# Side-chain swaps in a minibinder against a TIGR03792 family protein

The target is a TIGR03792 family protein from Actinomycetota.

Target sequence: MNYSYVNGERRPVEVLIFQMDPAVVDEFITIDHEVWTLGEALMSSLSRIPFLSKEVWLDDSKPGEVTLVFVWDTQEEWDAVGETAFQQELQALFDSRFPHPIQLVRALHEESQMGIHRVTRFERID

Starting binder sequence: MTAEEMEKKAIEEVEKLSPDQQKKLLKRIFRRQGRIALTLLRQYRQEMAAKGEESPYSFNNPKDVLLILIKTGKKSNVLDLIYNIVEKFVAE

Structure prediction before any mutation:
């Protein structure tokens, strides 16, 4: 019986919710991974991947709605990702590969000091 | 506070800032909420292209970019995130 349990964390969480044409969702997931996820994970100015996880969630009752969930390692590492001109290059690369409209519908995280944070995690380990 | 009230106050605060302070505020927004800021600008460009209109705002002018972020952020229900950054910035 294998699991891990951590408590007492304060990991910043980013949640972005987009709407797009349902027909392009699979394309978005692919391009988002290749450009945004890998681009941020492999930034040359960082000594390690700045987020612990990134997930993409879909809701079958809301075709074309796509949710991105990041658990960042620290607020400082998340801030460092945002300060680089590299993000503007990633956006330009993403735009060149994914020309379809996207609407930001909502974000659930709070910028200020008391935004959404991961405090515990129970994880089954097989 | 309503989204209309937040928009009005944020615009007023931005317009009171010097050009150098507007640049600093814009950098802070990108540092704190970079993906959101980039998405809002992309969304704004797509909206202007769909209408066949030229933007009344210059993407080379920090004040104009701040106004785009405020107005588009309201449309995308993320104005509170932008507003909080503006308010903290001006309180310093």
């Amino acid at each position: 019986m294998n699991y891990s349990y951590v408590n007492g964390e304060r990991r910043p969480v980013e949640v972005l919710i987009f709407q797009m044409d349902p027909a392009v969702v699979d394309e978005f997931i692919t391009i988002d991974h290749e450009v945004w996820t890998l681009g941020e994970a492999l930034m040359s100015s960082l000594s390690r991947i700045p987020f612990l996880s990134k997930e993409v969630w879909l809701d079958d009752s809301k075709p074309g709605e796509v949710t991105l969930v990041f658990v960042w390692d620290t607020q400082e590492e998340w801030d460092a990702v945002g300060e680089t001109a590299f993000q503007q290059e990633l956006q330009a690369l993403f735009d060149s590969r994914f020309p379809h409209p996207i609407q930001l519908v909502r974000a659930l995280h709070e910028e200020s000091q008391m935004g959404i944070h991961r405090v515990t995690r129970f994880e089954r380990i097989d | 506070m309503t989204a209309e009230e937040m928009e009005k106050k944020a615009i007023e605060e931005v317009e009171k800032l010097s050009p150098d302070q507007q640049k600093k505020l814009l950098k802070r927004i990108f540092r704190r909420q970079g993906r959101i800021a980039l998405t809002l600008l992309r969304q704004y460009r797509q909206e202007m292209a769909a209408k066949g209109e030229e933007s009344p705002y210059s993407f080379n002018n920090p004040k104009d970019v701040l106004l785009i972020l405020i107005k588009t952020g309201k449309k995308s229900n993320v104005l509170d995130l932008i507003y909080n950054i503006v308010e903290k910035f001006v309180a310093e």

All structures and binding outcomes described here are computational predictions, not measurements.

## Round 1: Asn77 to Phe

Swapping Asn77 to Phe, in a binder loop, is predicted to be very damaging. Asn77 hydrogen-bonds to the backbone of target Val105, whereas Phe only grazes that residue. A phenyl ring has no polar group to offer a backbone, which probably explains the loss. The starting design stays.

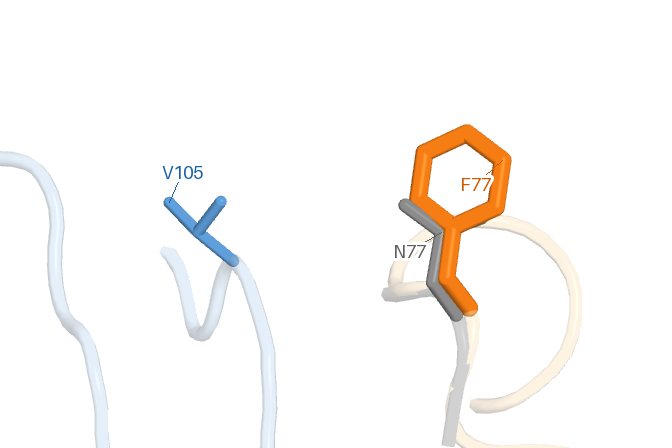
Binder Asn77 (gray) to Phe (orange), with target Val105 in blue. Throughout, dashed lines are the polar contacts of just the one model drawn; the text goes by what most predictions agree on, which may be fewer bonds.

## Round 2: Leu38 to Ser

Leu38 to Ser, in binder helix 3, is predicted to destabilize the complex greatly and is dropped. Leu lies against target Gln87, Gln88 and Gln91, while the smaller Ser reaches only Gln91. Glutamine has a polar tip but a hydrocarbon stem, so this target helix may offer a good surface for a nonpolar side chain large enough to cover it.

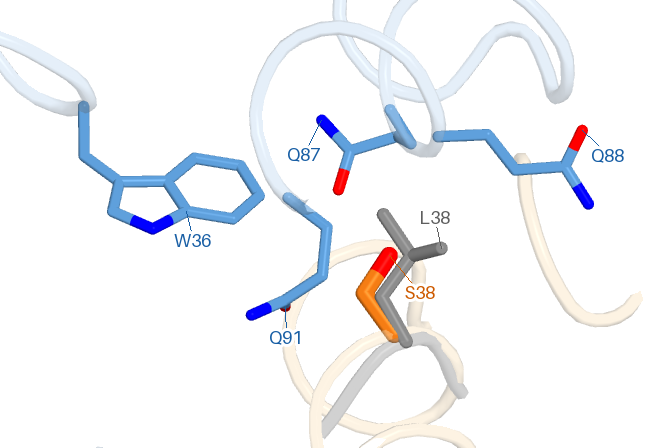
Binder Leu38 to Ser, with target Trp36, Gln87, Gln88 and Gln91.

## Round 3: Arg35 to Phe

Also in binder helix 3, Arg35 to Phe is predicted to be highly damaging. Arg35 rests against target Leu16 and Trp36 and forms a salt bridge with target Asp32, although the like charge of target Lys54 is nearby. The Phe variant cannot be placed reliably on the target, so its contacts are unknown. Losing the salt bridge is a plausible cause, and Arg stays.

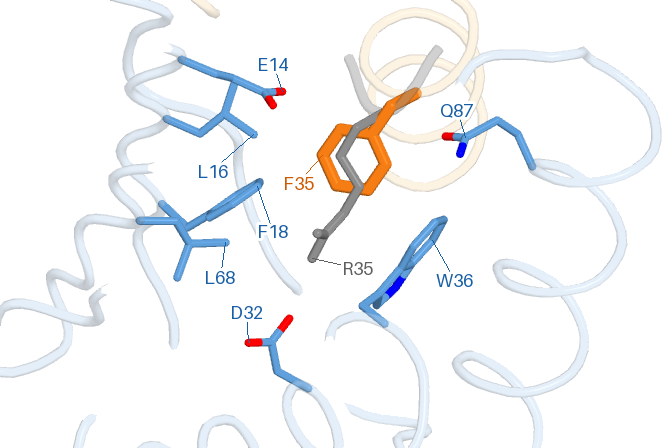
Binder Arg35 to Phe, among target residues including Leu16, Asp32 and Trp36.

## Round 4: Leu38 to Glu

The binder swap Leu38 to Glu is predicted to destabilize the complex severely and is discarded. No dependable bound arrangement emerges to compare with Leu's fit against target Gln87, Gln88 and Gln91. A carboxylate is costly to remove from water, and these neutral residues would offer no opposite charge in return.

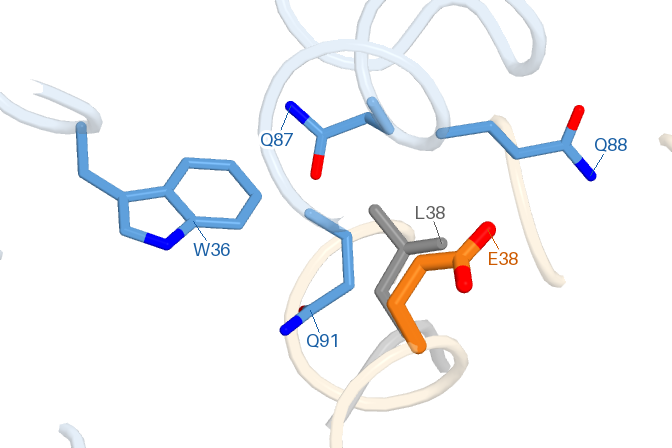
Binder Leu38 to Glu, beside target Trp36, Gln87, Gln88 and Gln91.

## Round 5: Leu38 to Lys

Changing binder Leu38 to Lys is predicted to be very damaging. Lys hydrogen-bonds to target Gln87 and touches Gln91, but loses Gln88. Elsewhere, binder Gln33 gains a hydrogen bond to target Glu110. Binder Arg35 leaves target Asp32, Trp36 and Lys54 and forms salt bridges with target Glu14 and Glu40.

The new polar contacts apparently do not make up for the original fit of Leu38 and Arg35, so Leu remains. Gaining salt bridges does not by itself improve a design.

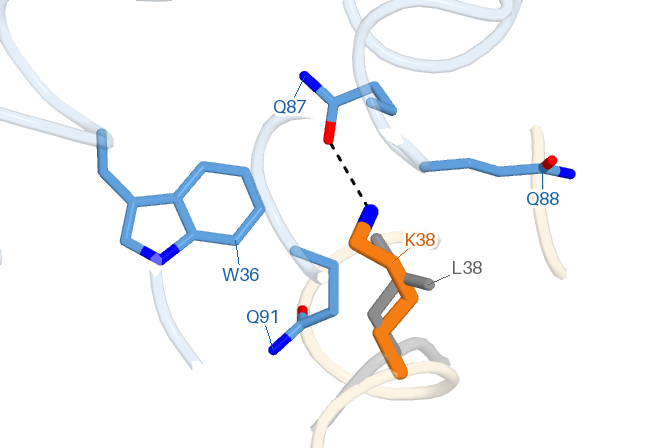
Binder Leu38 to Lys, shown with target Trp36, Gln87, Gln88 and Gln91.

## Round 6: Gln43 to Glu

In binder helix 3, Gln43 to Glu is predicted to be damaging and is not kept. Glu has nearly the shape of Gln, and it preserves both the contact with target Gln103 and the hydrogen bond to the backbone of target Leu104. Binder Ser76, however, loses its hydrogen bond and packing with Leu104. The added charge may unsettle the way these binder residues share the target strand.

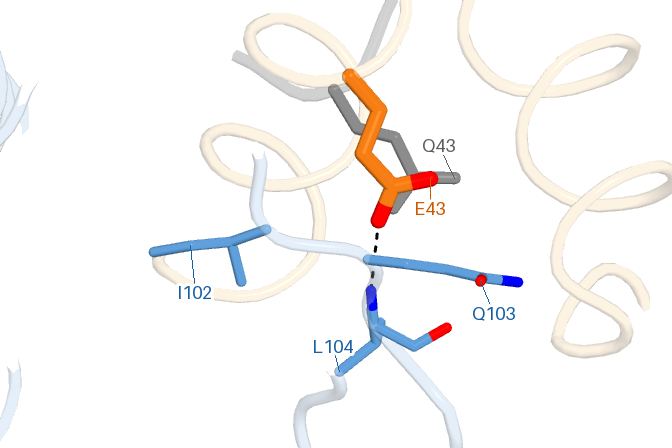
Binder Gln43 to Glu, with target Ile102, Gln103 and Leu104.

## Round 7: Arg35 to Val

Binder Arg35 to Val is predicted to destabilize the complex greatly, and the swap is dropped. The variant's position on the target is uncertain. Short, branched and uncharged, Val cannot replace the salt bridge to target Asp32 and probably covers less of target Leu16 and Trp36.

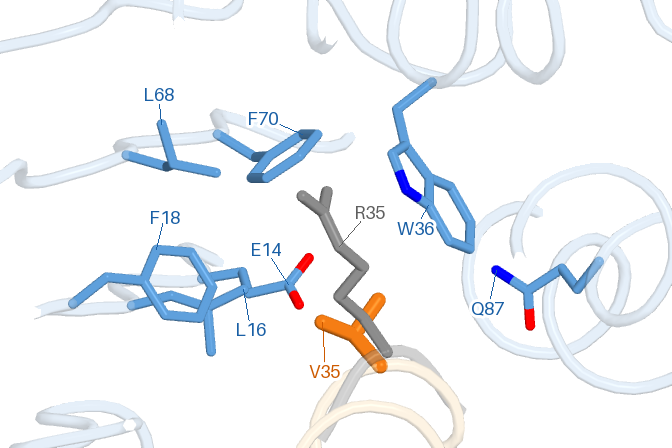
Binder Arg35 to Val, overlaid on the earlier design's pose, with target residues including Leu16, Phe18 and Trp36.

## Round 8: Ser76 to Ile

Ser76 to Ile, in binder helix 4, is predicted to be highly damaging. Both residues touch target Leu104, but only Ser hydrogen-bonds to its backbone. This suggests that the small hydroxyl-bearing side chain is worth more here than nonpolar bulk, even beside a leucine. Ser is retained.

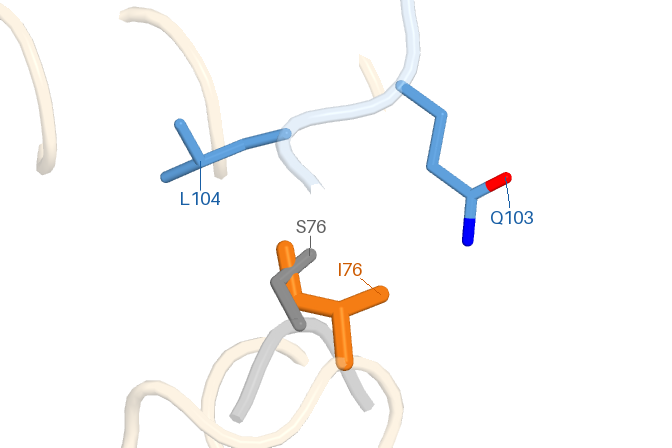
Binder Ser76 to Ile, next to target Gln103 and Leu104.

## Round 9: Arg35 to Leu

This round swaps binder Arg35 to Leu, which is predicted to be severely damaging and is set aside. The modelled complex is too uncertain to read contacts from. Leu could in principle mimic Arg's hydrocarbon stem against target Leu16 and Trp36, so the result again hints that the charged tip matters.

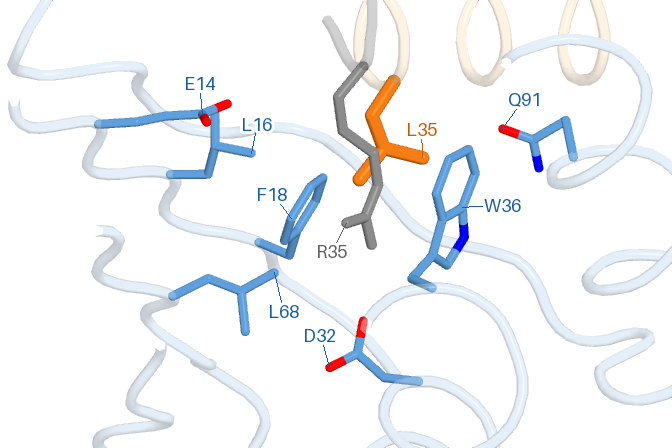
Binder Arg35 to Leu, with target residues including Leu16, Asp32 and Trp36.

## Round 10: Arg42 to Leu

Arg42 to Leu, in binder helix 3, is predicted to destabilize the complex sharply. Arg42 forms a salt bridge with target Asp95, lies against Ile102, and hydrogen-bonds to the target's loop backbone at Phe98 and His100. The variant has no trustworthy placement, perhaps because a Leu side chain can supply none of those polar links. Arg stays.

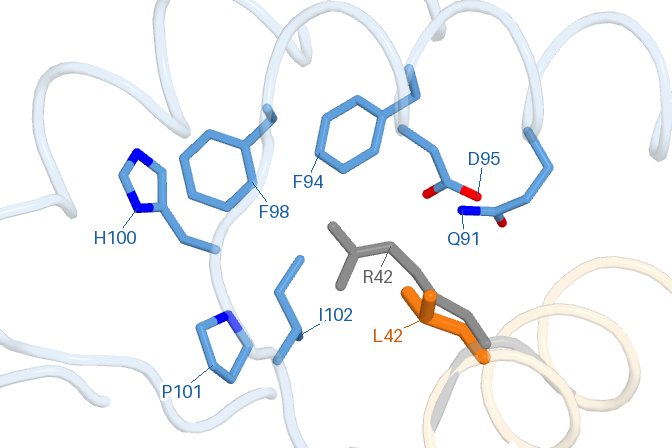
Binder Arg42 to Leu, among target residues including Asp95, Phe98, His100 and Ile102.

## Round 11: Gln43 to Thr

Swapping binder Gln43 to Thr is predicted to be very damaging, so the starting sequence is still the best design so far. How the variant sits on the target is unresolved. Thr is polar but shorter than Gln and less comfortable in a helix, and it may fail to reach the backbone of target Leu104.

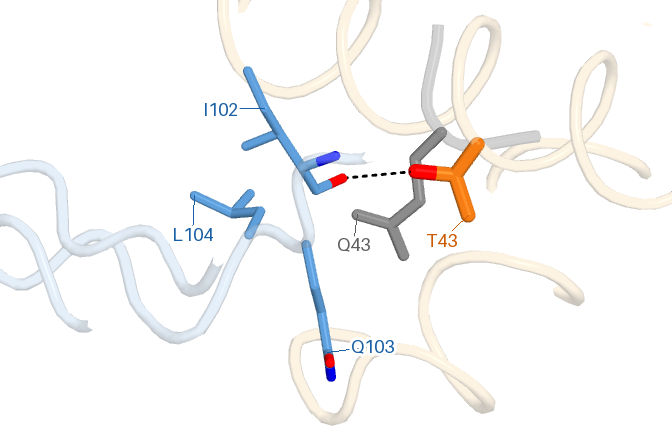
Binder Gln43 to Thr, beside target Ile102, Gln103 and Leu104.

## Round 12: Ser58 to Asp

In a binder loop, Ser58 to Asp is predicted to be advantageous, and it becomes part of the best design so far. Neither residue makes lasting contact with the target, so the contacts do not explain the gain. An effect on the loop's shape or the binder's overall charge is possible.

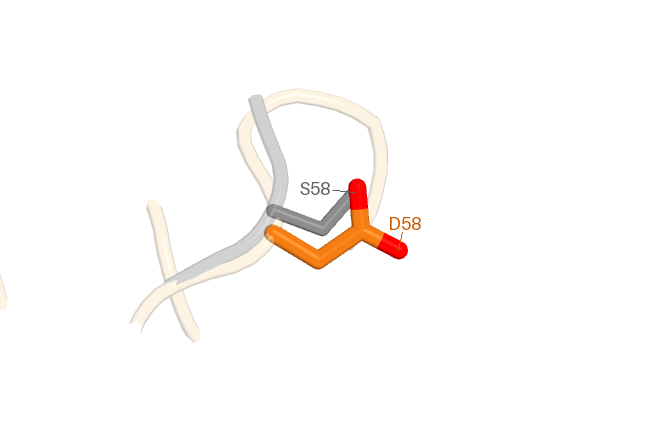
Binder Ser58 to Asp, with no target residue close enough to draw.

## Round 13: Arg42 to Tyr

Made on the Asp58 binder, Arg42 to Tyr is predicted to be highly damaging and is discarded. No reliable binding geometry is found. Tyr has a hydroxyl, but its rigid, neutral ring seems a poor substitute for a flexible cation that links target Asp95 with the backbone of Phe98 and His100.

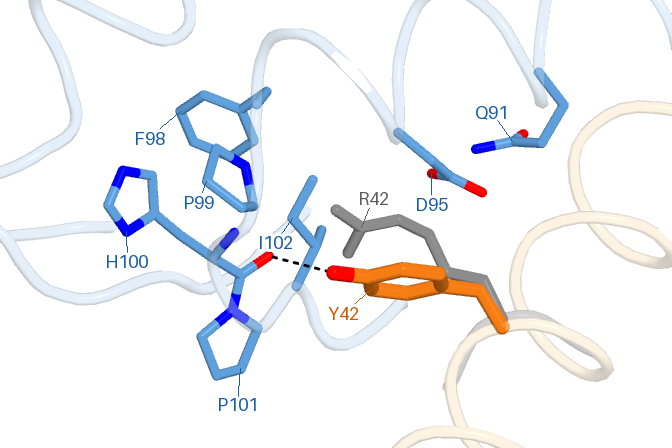
Binder Arg42 to Tyr, with target residues including Asp95, Phe98 and His100.

## Round 14: Gln33 to Leu

Gln33 to Leu, in binder helix 2, is predicted to stabilize the complex and is carried forward alongside Asp58. Gln33 hydrogen-bonds to target His109 in the starting model, but in the Asp58 design it only skims target His109 and Glu111. Leu just brushes His109, and binder Lys88 loses its contact with target Ser112.

These contacts do not account for the improvement. Leu favors helices, so it may steady the binder at a position where the amide contributes little.

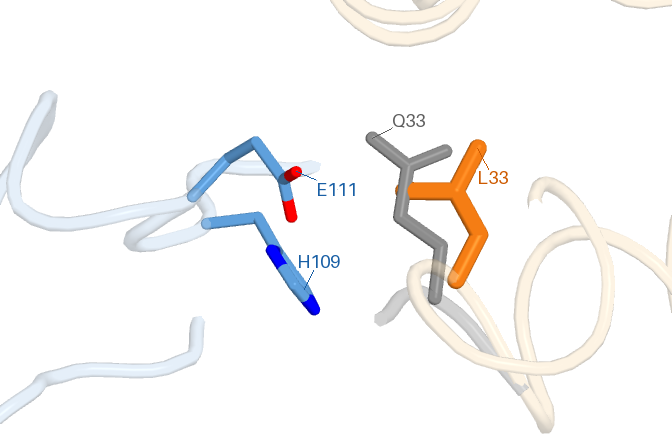
Binder Gln33 to Leu, near target His109 and Glu111.

## Round 15: Arg42 to Ser

Against the best design so far, binder Arg42 to Ser is predicted to be damaging and is not adopted. Ser hydrogen-bonds to target Asp95 in place of the salt bridge, and the links to target Phe98, His100 and Ile102 disappear. Binder Gln46 also loses its contact with target Pro101. Keeping a polar link to Asp95 may be why Ser costs less than Leu or Tyr, though each is tried on a slightly different binder.

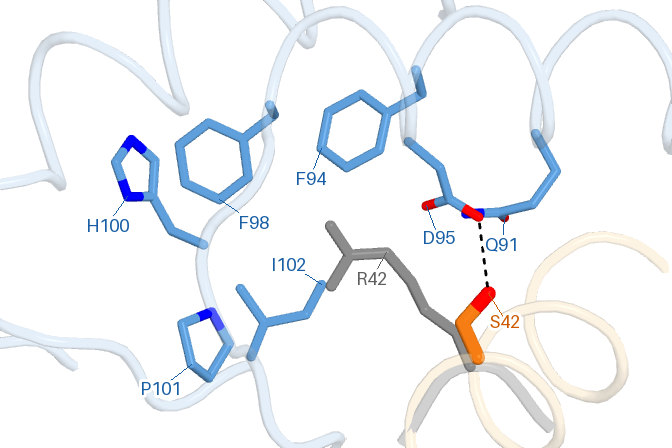
Binder Arg42 to Ser, with target residues including Asp95, Phe98, Pro101 and Ile102.

## Round 16: Arg35 to Trp

The binder swap Arg35 to Trp is predicted to destabilize the complex greatly. The new ring nestles among target Leu16, Phe18, Trp36 and Leu68, and the residue's backbone still hydrogen-bonds to target Gln87. However, the salt bridge to target Asp32 is gone, binder Arg31 lets go of target Asp79, and binder Leu40 parts from target Leu104.

Broader nonpolar contact does not appear to replace the charge, in line with Phe, Val and Leu here, and the bulk may also displace neighbors. Arg remains.

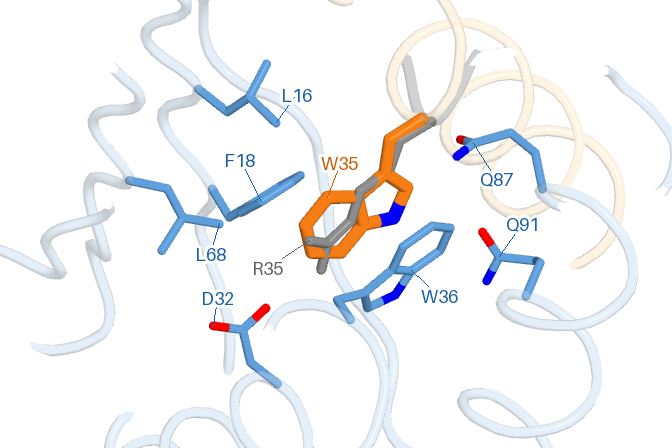
Binder Arg35 to Trp, among target residues including Leu16, Phe18, Asp32, Trp36 and Leu68.

## Round 17: Pro19 to Glu

Pro19 to Glu, in binder helix 2, is predicted to be tolerated, with essentially no change. Neither side chain engages the target consistently. A salt bridge appears between binder Lys88 and target Glu111 without evident benefit, and the best design so far keeps Pro.

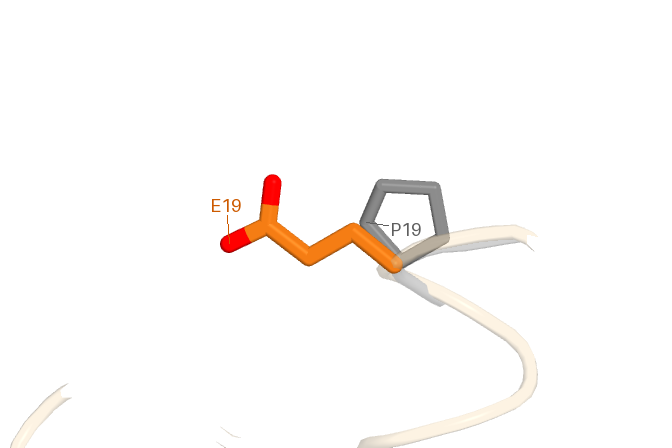
Binder Pro19 to Glu, with no target residue near enough to be shown.

## Round 18: Gln43 to Arg

Changing binder Gln43 to Arg is predicted to be severely damaging, and Gln stays. The variant cannot be positioned with any certainty. Arg is longer and charged, and may not fit where Gln meets target Gln103 and the Leu104 backbone. Together with Glu and Thr, it suggests that both length and neutrality matter here.

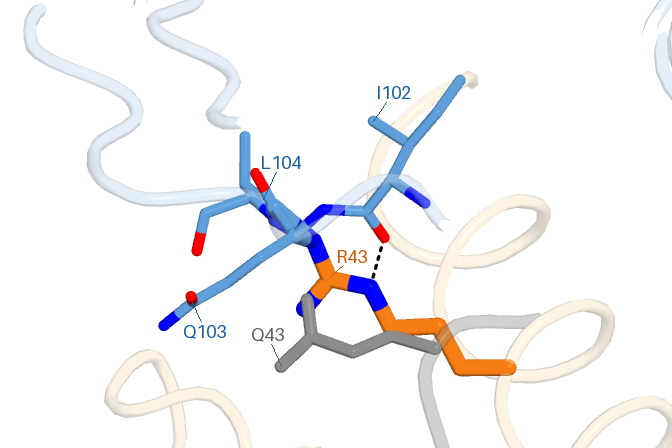
Binder Gln43 to Arg, alongside target Ile102, Gln103 and Leu104.

## The final design and what the target wants

The best design overall carries Gln33 to Leu and Ser58 to Asp, which together are predicted to be highly advantageous relative to the start.

Final binder sequence: MTAEEMEKKAIEEVEKLSPDQQKKLLKRIFRRLGRIALTLLRQYRQEMAAKGEESPYDFNNPKDVLLILIKTGKKSNVLDLIYNIVEKFVAE

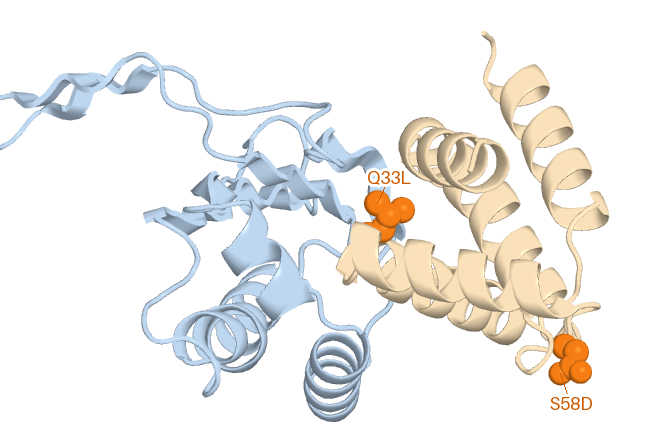
The whole final complex, with the target pale blue, the binder pale orange and the changed side chains, Leu33 and Asp58, as orange spheres.

The final interface is modelled with confidence, and binder helix 3 carries much of it. The predictions favor Arg at binder position 35, pairing with target Asp32 beside Trp36, and Arg at 42, joining target Asp95 to the nearby loop backbone. Between them, they favor nonpolar Leu at 38 against target Gln87, Gln88 and Gln91.

Along the target strand at Leu104 and Val105, the predictions favor neutral polar residues that hydrogen-bond to its backbone: binder Gln43, Ser76 and Asn77. Binder Ile36, Leu40 and Val78 add nonpolar contact with this strand, though no swap tests them.

The swaps to avoid, by these predictions, are those that remove the charge at binder position 35 or 42, make 38 small or charged, alter the length or charge of 43, or put bulky nonpolar groups at 76 or 77. The predicted gains come from Leu33 and Asp58, which have little or no target contact and leave the central interactions intact.